Researcher: The target is the DprA winged helix domain-containing protein from an Acidobacteriota bacterium.
Target sequence: MRLALTPETGAESPGAQTASLFQEPSLSPHEKKIYKVLKADEAMHLDEIIEKLELELSSSEIFAAMFELELAGKVKQRPGKNFVRSFSLTCF
Starting nanobody, the first reference: EVQLVESGGGLVQAGGSLGLSCSASGLTFSDYNNGWYRQAPGKQREFVARILTDGSINYADTVKGRFTISRDNAKNTVYLQMNSLKPEDTAVYYCSSLDYDFNKYWGQGTLVTVSS

Backbone model:
Amino acid sequence: MRLALTPETGAESPGAQTASLFQEPSLSPHEKKIYKVLKADEAMHLDEIIEKLELELSSSEIFAAMFELELAGKVKQRPGKNFVRSFSLTCF
Amino acid sequence: EVQLVESGGGLVQAGGSLGLSCSASGLTFSDYNNGWYRQAPGKQREFVARILTDGSINYADTVKGRFTISRDNAKNTVYLQMNSLKPEDTAVYYCSSLDYDFNKYWGQGTLVTVSS
């Protein structure tokens, strides 16, 4: 039996699970750069994220894009200003 | 103590205009990224507009050409001028500020209702 949907979390369950073919993330170019730098299984400290992107993006641009990723549920903040790609709960 | 206070929400007819304001105490807007977000009933909160510390401005595609964000540093106030309003612009609008240590600040929101 599949686990019931949790409507308060905004869970994406378009009749299938993970990465439904009709669920395309609409990431801005800056958000894509950040998402690509992050890892799904390891948190990365804010300072390292800034350092890896400082030749391409200002800190202000990095923070704006990280904020959007966090609001969209694609990035999660861990303790100590550490960030990881949201490890999808839609994969069962 | 940081406080963001939105004002200017209300009921407006489609095609009309409305100006929102966000005043801050406890922080200086020119030092931070500032933005407007909105949440319609039954939907996720979505980005509307932002102004970065260097003055760069971004808009969501759904509002480009109709909405204008601006910042008045002397009044420590961020504005959102909304023109050519549509019923789908109906939402609670939130002011946000993001400092250089990634601390996030939100106002309580102001309701904008656009009737057809």
């Amino acid at each position: 039996m599949r686990l019931a949907l949790t409507p308060e979390t905004g869970a994406e369950s378009p009749g299938a699970q993970t990465a439904s073919l009709f669920q395309e993330p609409s990431l801005s170019p800056h958000e894509k750069k950040i998402y690509k730098v992050l890892k799904a299984d390891e948190a990365m400290h804010l300072d390292e994220i800034i350092e890896k992107l400082e030749l391409e993006l200002s800190s202000s641009e990095i923070f704006a894009a990280m904020f959007e990723l966090e609001l969209a549920g694609k990035v999660k903040q861990r303790p100590g200003k550490n960030f990881v790609r949201s490890f999808s709960l839609t994969c069962f | 103590e940081v406080q963001l206070v939105e004002s200017g929400g209300g009921l407006v007819q489609a095609g009309g205009s409305l100006g929102l304001s966000c005043s801050a105490s406890g922080l200086t807007f020119s030092d931070y990224n500032n933005g407007w977000y909105r949440q319609a009933p039954g939907k996720q909160r979505e980005f509307v507009a932002r102004i970065l510390t260097d003055g760069s401005i971004n808009y969501a595609d759904t509002v480009k050409g109709r909405f204008t964000i601006s910042r008045d540093n002397a009044k420590n106030t961020v504005y959102l001028q909304m023109n050519s309003l549509k019923p789908e612009d109906t939402a609670v609008y939130y002011c946000s500020s993001l400092d250089y240590d990634f601390n996030k600040y939100w106002g309580q929101g102001t309701l904008v209702t656009v009737s057809s």
Everything said here about structure or binding is computed, and no laboratory measurement stands behind it. The first trial is Tyr100Ser, in CDR3, counting residues straight along the chain. What happens?

Modeller: The modelled interface improves, so Ser100 enters the reference. In the starting design, Tyr100 only grazes the target's Phe63, and Ser100 does the same. Nearby, the binder's Asn33 loses one of its two hydrogen bonds to the target's Ser60. The contacts therefore don't explain the gain. One inference is that a large aromatic ring earns little where it has so slight a contact, and a small polar residue suits the spot better.

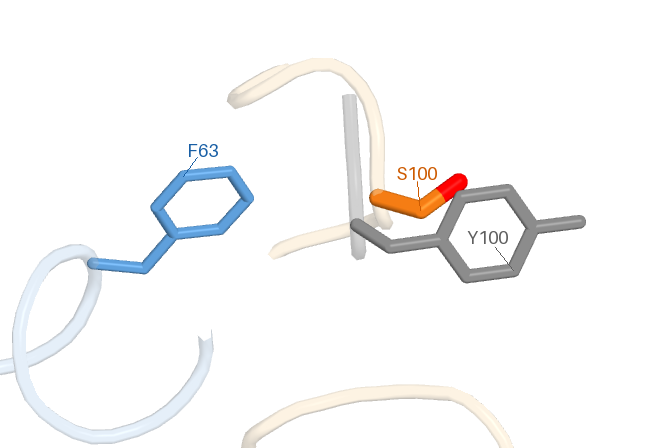
Tyr100Ser beside the target's Phe63, with the old side chain in gray, the new one in orange and the target in blue. Only one of the repeated predictions is pictured each time, with dashes for its possible hydrogen bonds; the discussion ignores those that don't recur across predictions.

Researcher: The next trial is Asn33Val, in CDR1. Asparagine is polar and valine is not. How does the swap fare?

Modeller: It is favored by the calculation, and Val33 is carried forward. Asn33 packs against the target's Ser60 and its side chain hydrogen-bonds to that residue's backbone. Val33 keeps the packing but cannot make the bond, and the binder's Leu52 also loses its packing on Ser60. On contacts alone this looks like a loss. A plausible reason for the gain is that valine, being nonpolar, pays less than asparagine for leaving water.

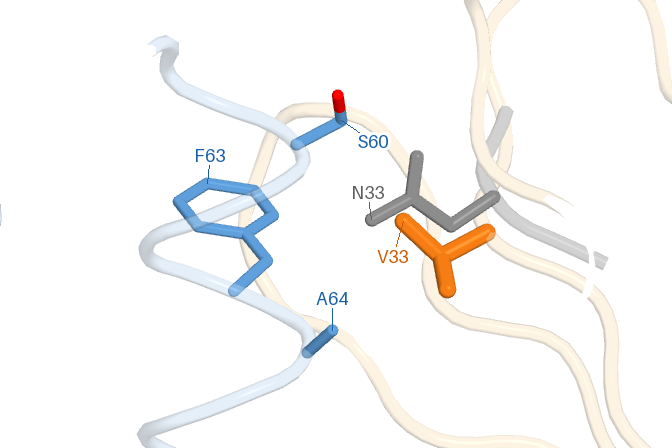
Asn33Val near the target's Ser60, Phe63 and Ala64.

Researcher: Now three mutations together: Leu52Trp + Leu98Asn + Asp99Asn. Position 52 is in CDR2 and the other two are in CDR3. What does the calculation say?

Modeller: The combination is strongly disfavored, and the reference stays as it is. There, Leu52 packs on the target's Glu61, Leu98 packs on Phe63 and Phe67, and Asp99 makes only a marginal contact with Phe63. With all three changed, the model no longer settles on a binding arrangement it can trust, so there are no new contacts to read. Polar Asn98 seems a poor match for two phenylalanines, and Trp52 is much bulkier than leucine, but the trial cannot say which mutation does the damage.

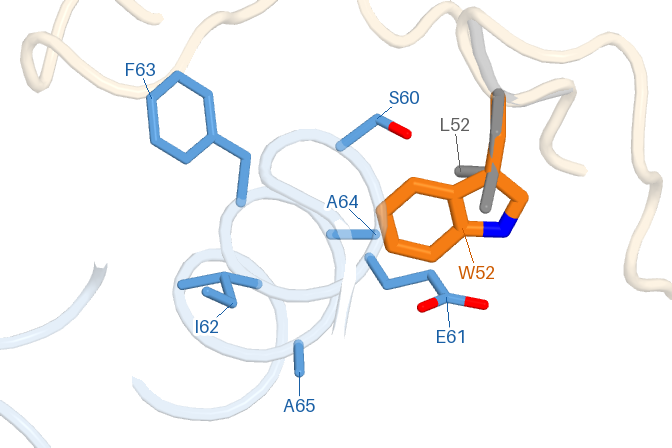
Leu52Trp, laid onto the earlier design's pose, near the target's Ser60, Glu61, Phe63 and Ala64.

Researcher: Then Lys104Arg, in CDR3, which keeps the positive charge. Does the interface notice?

Modeller: It does: this single mutation is predicted to destabilize the complex severely, and Lys104 stays. The lysine packs on the target's Phe67 and Glu70, forms a salt bridge with Glu70 and hydrogen-bonds to Gln77. With arginine, no dependable pose emerges. Since the charge is the same, charge alone can't be the reason. Arginine's larger, differently shaped head group may not fit where lysine does, though that is only an inference.

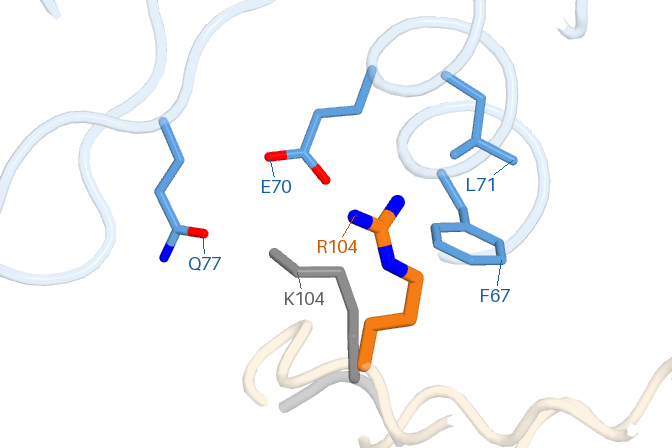
Lys104Arg, laid onto the earlier design's pose, near the target's Phe67, Glu70, Leu71 and Gln77.

Researcher: The next trial brings in three tyrosines: Thr53Tyr + Asp101Tyr + Phe102Tyr, the first in CDR2 and the others in CDR3. What is the result?

Modeller: The modelled interface improves greatly, and all three tyrosines join the reference. Phe102 packs on the target's Phe63, Met66, Phe67 and Phe83. Tyr102 still packs on Phe63, Met66 and Phe83, adds Leu46 and Glu70, and its side chain hydrogen-bonds to Glu70 and to the backbone of Phe67. At 101, a salt bridge between Asp101 and the target's Lys81 gives way to a hydrogen bond from Tyr101's backbone to the same lysine. Tyr53, like Thr53, merely brushes Ser60. Elsewhere, the binder's Tyr32 now packs on Ser59 and Ser60 and hydrogen-bonds to the backbone of Ser60. Tyr102 shows the richest new contacts, but this trial alone can't assign the credit.

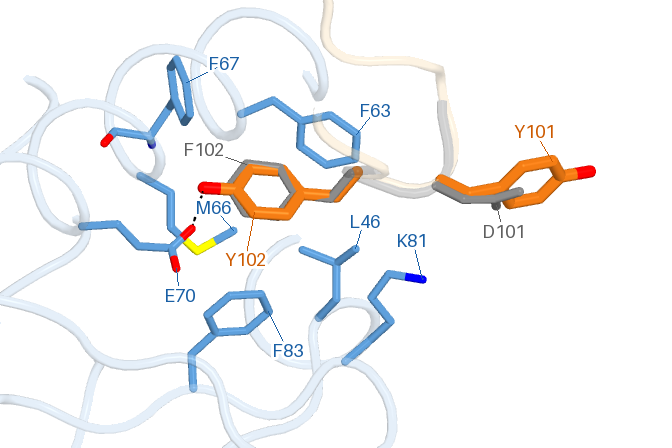
Phe102Tyr and Asp101Tyr among the target's Leu46, Phe63, Met66, Phe67, Glu70, Lys81 and Phe83.

Researcher: Tyr102Phe would take away just the hydroxyl at 102. What does that do?

Modeller: It is disfavored by the calculation, and Tyr102 is retained. Phe102 still packs on the target's Phe63, Met66, Phe67, Glu70 and Phe83, but it loses Leu46 and both hydrogen bonds. Tyr32 also gives up its contacts with Ser59 and Ser60, while Tyr53 gains some packing on Ser60. With the ring unchanged, the likely reason is the missing hydroxyl. This isolates part of the previous gain: tyrosine at 102 contributes to it.

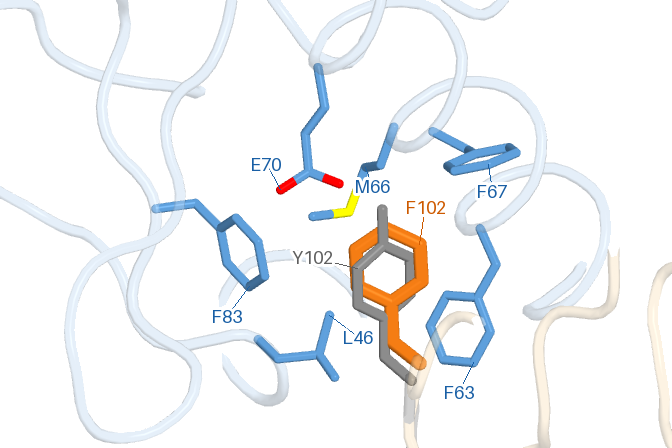
Tyr102Phe near the target's Leu46, Phe63, Met66, Phe67, Glu70 and Phe83.

Researcher: And Tyr102His, a smaller ring that is still able to hydrogen-bond?

Modeller: The complex is predicted to be destabilized heavily, so the reference holds. Tyr102's packing on Leu46, Phe63, Met66, Glu70 and Phe83, and its two hydrogen bonds, have no reliable counterpart, because the histidine variant yields no convincing pose. Histidine is smaller and more polar than tyrosine, which probably suits this largely greasy patch of the target less well.

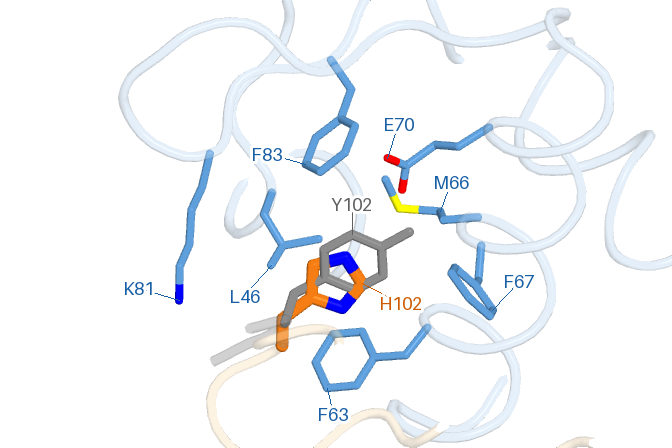
Tyr102His near the target's Leu46, Phe63, Met66, Phe67, Glu70, Lys81 and Phe83.

Researcher: Another combination: Tyr53Thr + Leu98Ile + Tyr102Phe. How does it compare with the reference?

Modeller: The modelled interface deteriorates, and none of the three is adopted. Thr53 skims Ser60 just as Tyr53 does, and Ile98 packs on the target's Phe63 and Phe67 as Leu98 does. Phe102 keeps the packing of Tyr102 but makes neither hydrogen bond. Val33 also loses its packing on Ala64, and the binder's Phe47 loses Glu68. The missing hydroxyl at 102 is again a likely contributor, since Tyr102Phe alone is also disfavored, but the shares of the other two remain unknown.

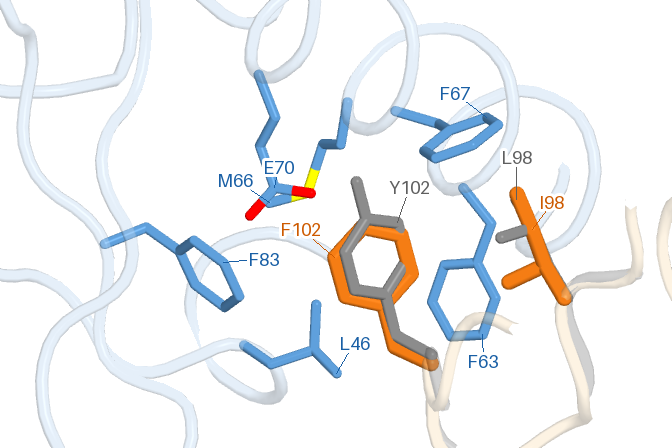
Tyr102Phe and Leu98Ile near the target's Leu46, Phe63, Met66, Phe67, Glu70 and Phe83, with the old binder laid onto the new pose.

Researcher: Next, Val33Asn + Tyr102Phe + Lys104Arg, where the first restores the original asparagine. What comes out?

Modeller: The calculation disfavors it by a wide margin, and the reference is unchanged. In the reference, Val33 packs on the target's Ser60 and Ala64, Tyr102 has its packing and paired hydrogen bonds, and Lys104 holds Glu70 and Gln77. The triple variant gives no pose worth interpreting. Arginine at 104 may be enough to account for this, as it has the same effect alone in an earlier reference, but the trial doesn't separate the three.

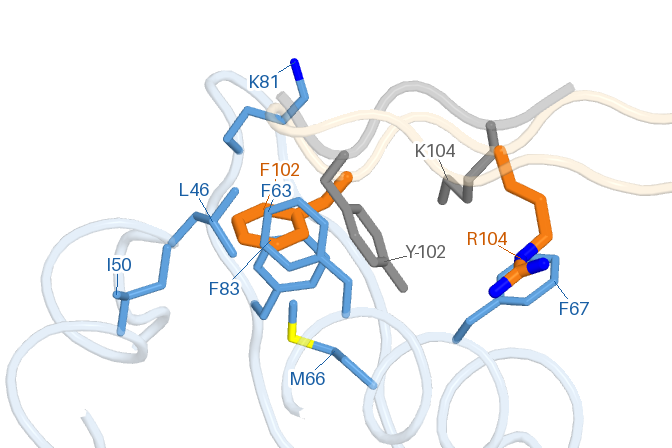
Tyr102Phe and Lys104Arg, laid onto the earlier design's pose, near the target's Leu46, Phe63, Met66, Phe67, Lys81 and Phe83.

Researcher: Tyr101Asp puts the original aspartate back at 101. Does the prediction move?

Modeller: Hardly at all; the modelled interface is about as good either way, and Tyr101 stays. Both residues hydrogen-bond to the target's Lys81 through their own backbone. That contact doesn't depend on the side chain, which probably explains the tolerance. It also suggests that Asp101Tyr adds little to the large gain seen with the three tyrosines.

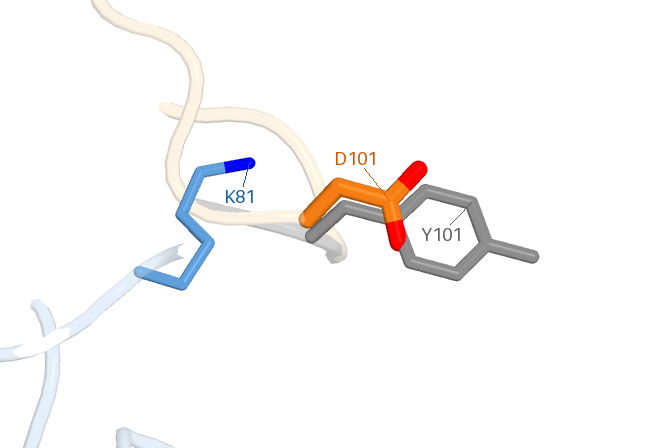
Tyr101Asp beside the target's Lys81.

Researcher: What about Tyr53Gln, in CDR2?

Modeller: The calculation neither favors nor disfavors it, and Tyr53 remains in the reference. Tyrosine and glutamine alike have only a glancing contact with the target's Ser60. With so little touching the target, the nature of the side chain appears to matter little here.

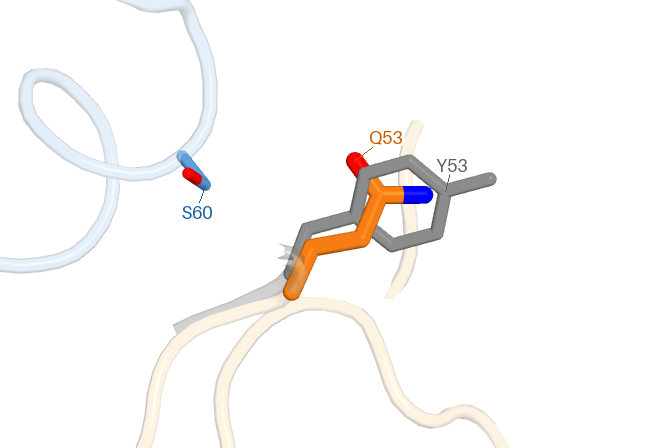
Tyr53Gln beside the target's Ser60.

Researcher: Back to 102 with Tyr102Val, which is nonpolar but has no ring. What is the outcome?

Modeller: It is predicted to destabilize the complex strongly, and the tyrosine is kept. Tyr102 reaches Leu46, Phe63, Met66, Glu70 and Phe83 and hydrogen-bonds to Glu70 and the backbone of Phe67. For Val102 the model offers no credible pose. Being nonpolar is evidently not sufficient here; valine is probably too small to fill the space a ring occupies, and it has no group for the hydrogen bonds.

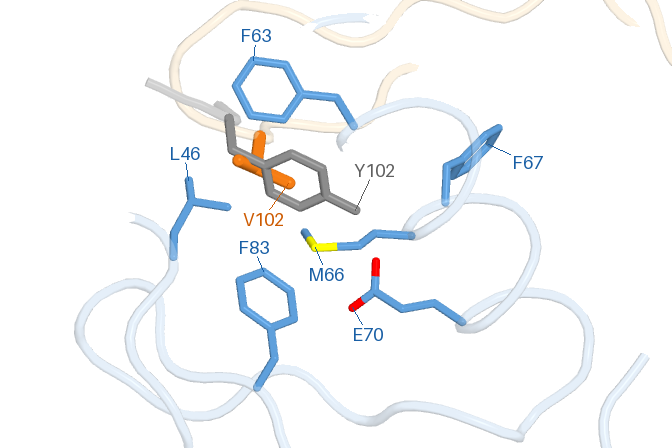
Tyr102Val near the target's Leu46, Phe63, Met66, Phe67, Glu70 and Phe83.

Researcher: Tyr32Phe, in CDR1, removes a different hydroxyl. Is that felt as well?

Modeller: No real change is predicted, and Tyr32 is left in place. Tyr32 packs on the target's Ser59, Ser60 and Phe63, and its side chain hydrogen-bonds to the backbone of Ser60. Phe32 keeps all the packing and loses only that bond. The inference is that the aromatic ring does most of the work at this position.

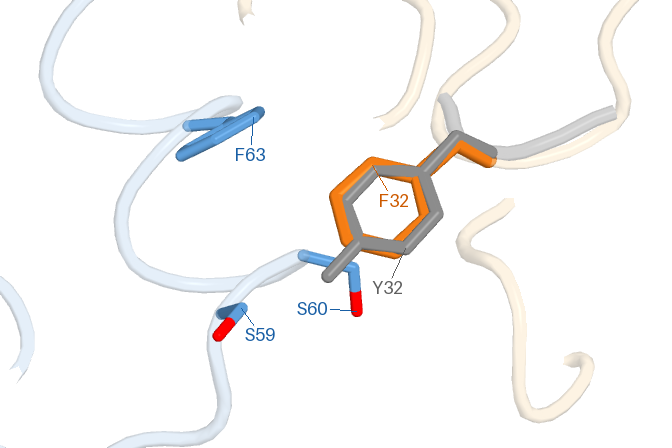
Tyr32Phe near the target's Ser59, Ser60 and Phe63.

Researcher: One more at 102: Tyr102Asn, small and polar. How does it do?

Modeller: The modelled interface deteriorates sharply, and the reference stands. Of Tyr102's contacts, only packing on the target's Phe63 survives. Tyr32 lets go of Ser59 and Ser60, and Tyr53 picks up minor packing on Ser60. Asparagine can form hydrogen bonds, but it probably lacks the size and greasiness to cover this patch.

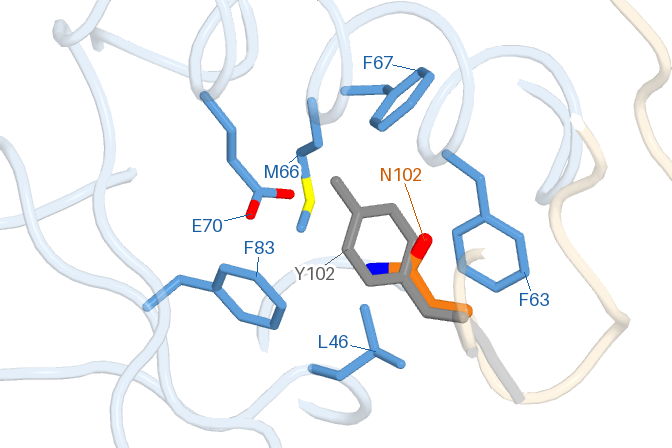
Tyr102Asn near the target's Leu46, Phe63, Met66, Phe67, Glu70 and Phe83.

Researcher: Now Leu52Asp, in CDR2. What does a negative charge do there?

Modeller: It is disfavored by the calculation, so Leu52 stays. The leucine packs on the target's Glu61; Asp52 has only faint contact with Ser60, Glu61 and Ala64, and Phe47 loses its packing on Glu68. Placing one acid close to another is the likely problem, since like charges repel.

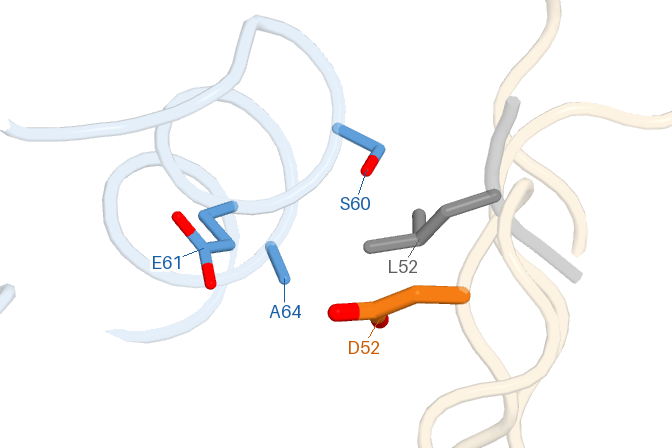
Leu52Asp near the target's Ser60, Glu61 and Ala64.

Researcher: And Leu52Ile + Tyr102Leu + Lys104Tyr together?

Modeller: The combination is predicted to destabilize the complex badly, and the reference survives intact. It gives up Tyr102's ring and hydroxyl and Lys104's charge, which pairs with the target's Glu70, and the model finds no pose to rely on. Either loss could plausibly hurt, but the trial doesn't isolate them, and it says little about Ile52.

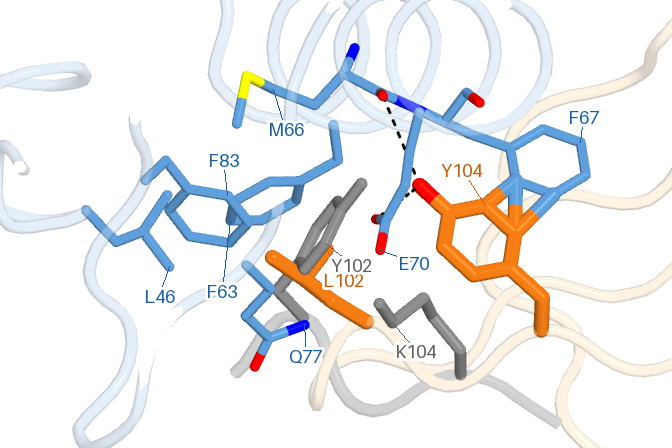
Tyr102Leu and Lys104Tyr near the target's Leu46, Phe63, Met66, Phe67, Glu70, Gln77 and Phe83.

Researcher: Which design is best overall, then?

Modeller: The one carrying Asn33Val + Thr53Tyr + Tyr100Ser + Asp101Tyr + Phe102Tyr. It is predicted to be far better than the starting nanobody, with a confidently modelled interface.
Final sequence: EVQLVESGGGLVQAGGSLGLSCSASGLTFSDYVNGWYRQAPGKQREFVARILYDGSINYADTVKGRFTISRDNAKNTVYLQMNSLKPEDTAVYYCSSLDSYYNKYWGQGTLVTVSS

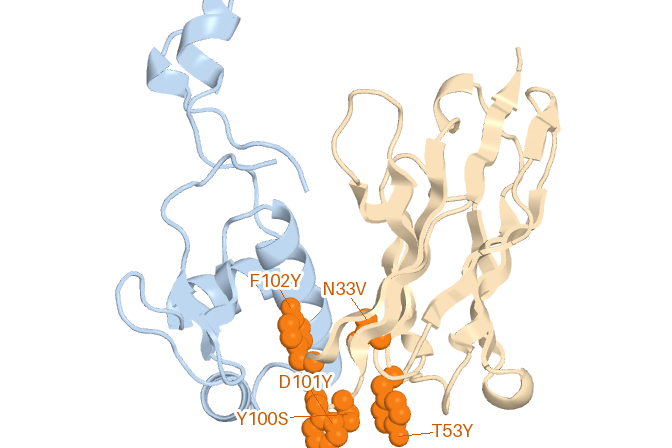
The whole final complex, with the target in pale blue, the binder in pale orange and the side chains that differ from the start as orange spheres.

Researcher: So what does this target want from a binder?

Modeller: Above all, the predictions favor a tyrosine at 102, with a ring for the patch around Phe63, Met66 and Phe83 and a hydroxyl for hydrogen bonds. Phenylalanine is a weaker second; histidine, valine and asparagine fare far worse. Position 104 calls for lysine, facing Glu70 and Gln77, and even arginine is strongly disfavored.

At 52, leucine is preferred to aspartate, so avoid adding a negative charge beside Glu61. At 33, valine is favored over asparagine, and at 100, serine over tyrosine. Leucine at 98 suits Phe63 and Phe67; isoleucine makes the same contacts, but its own effect is untested.

Some positions are forgiving. Tyrosine or phenylalanine serves at 32, tyrosine or glutamine at 53, and tyrosine or aspartate at 101. Tyr37, Arg50 and Trp106 are never varied, but their contacts argue for keeping them, especially Arg50, which forms a salt bridge with Glu68.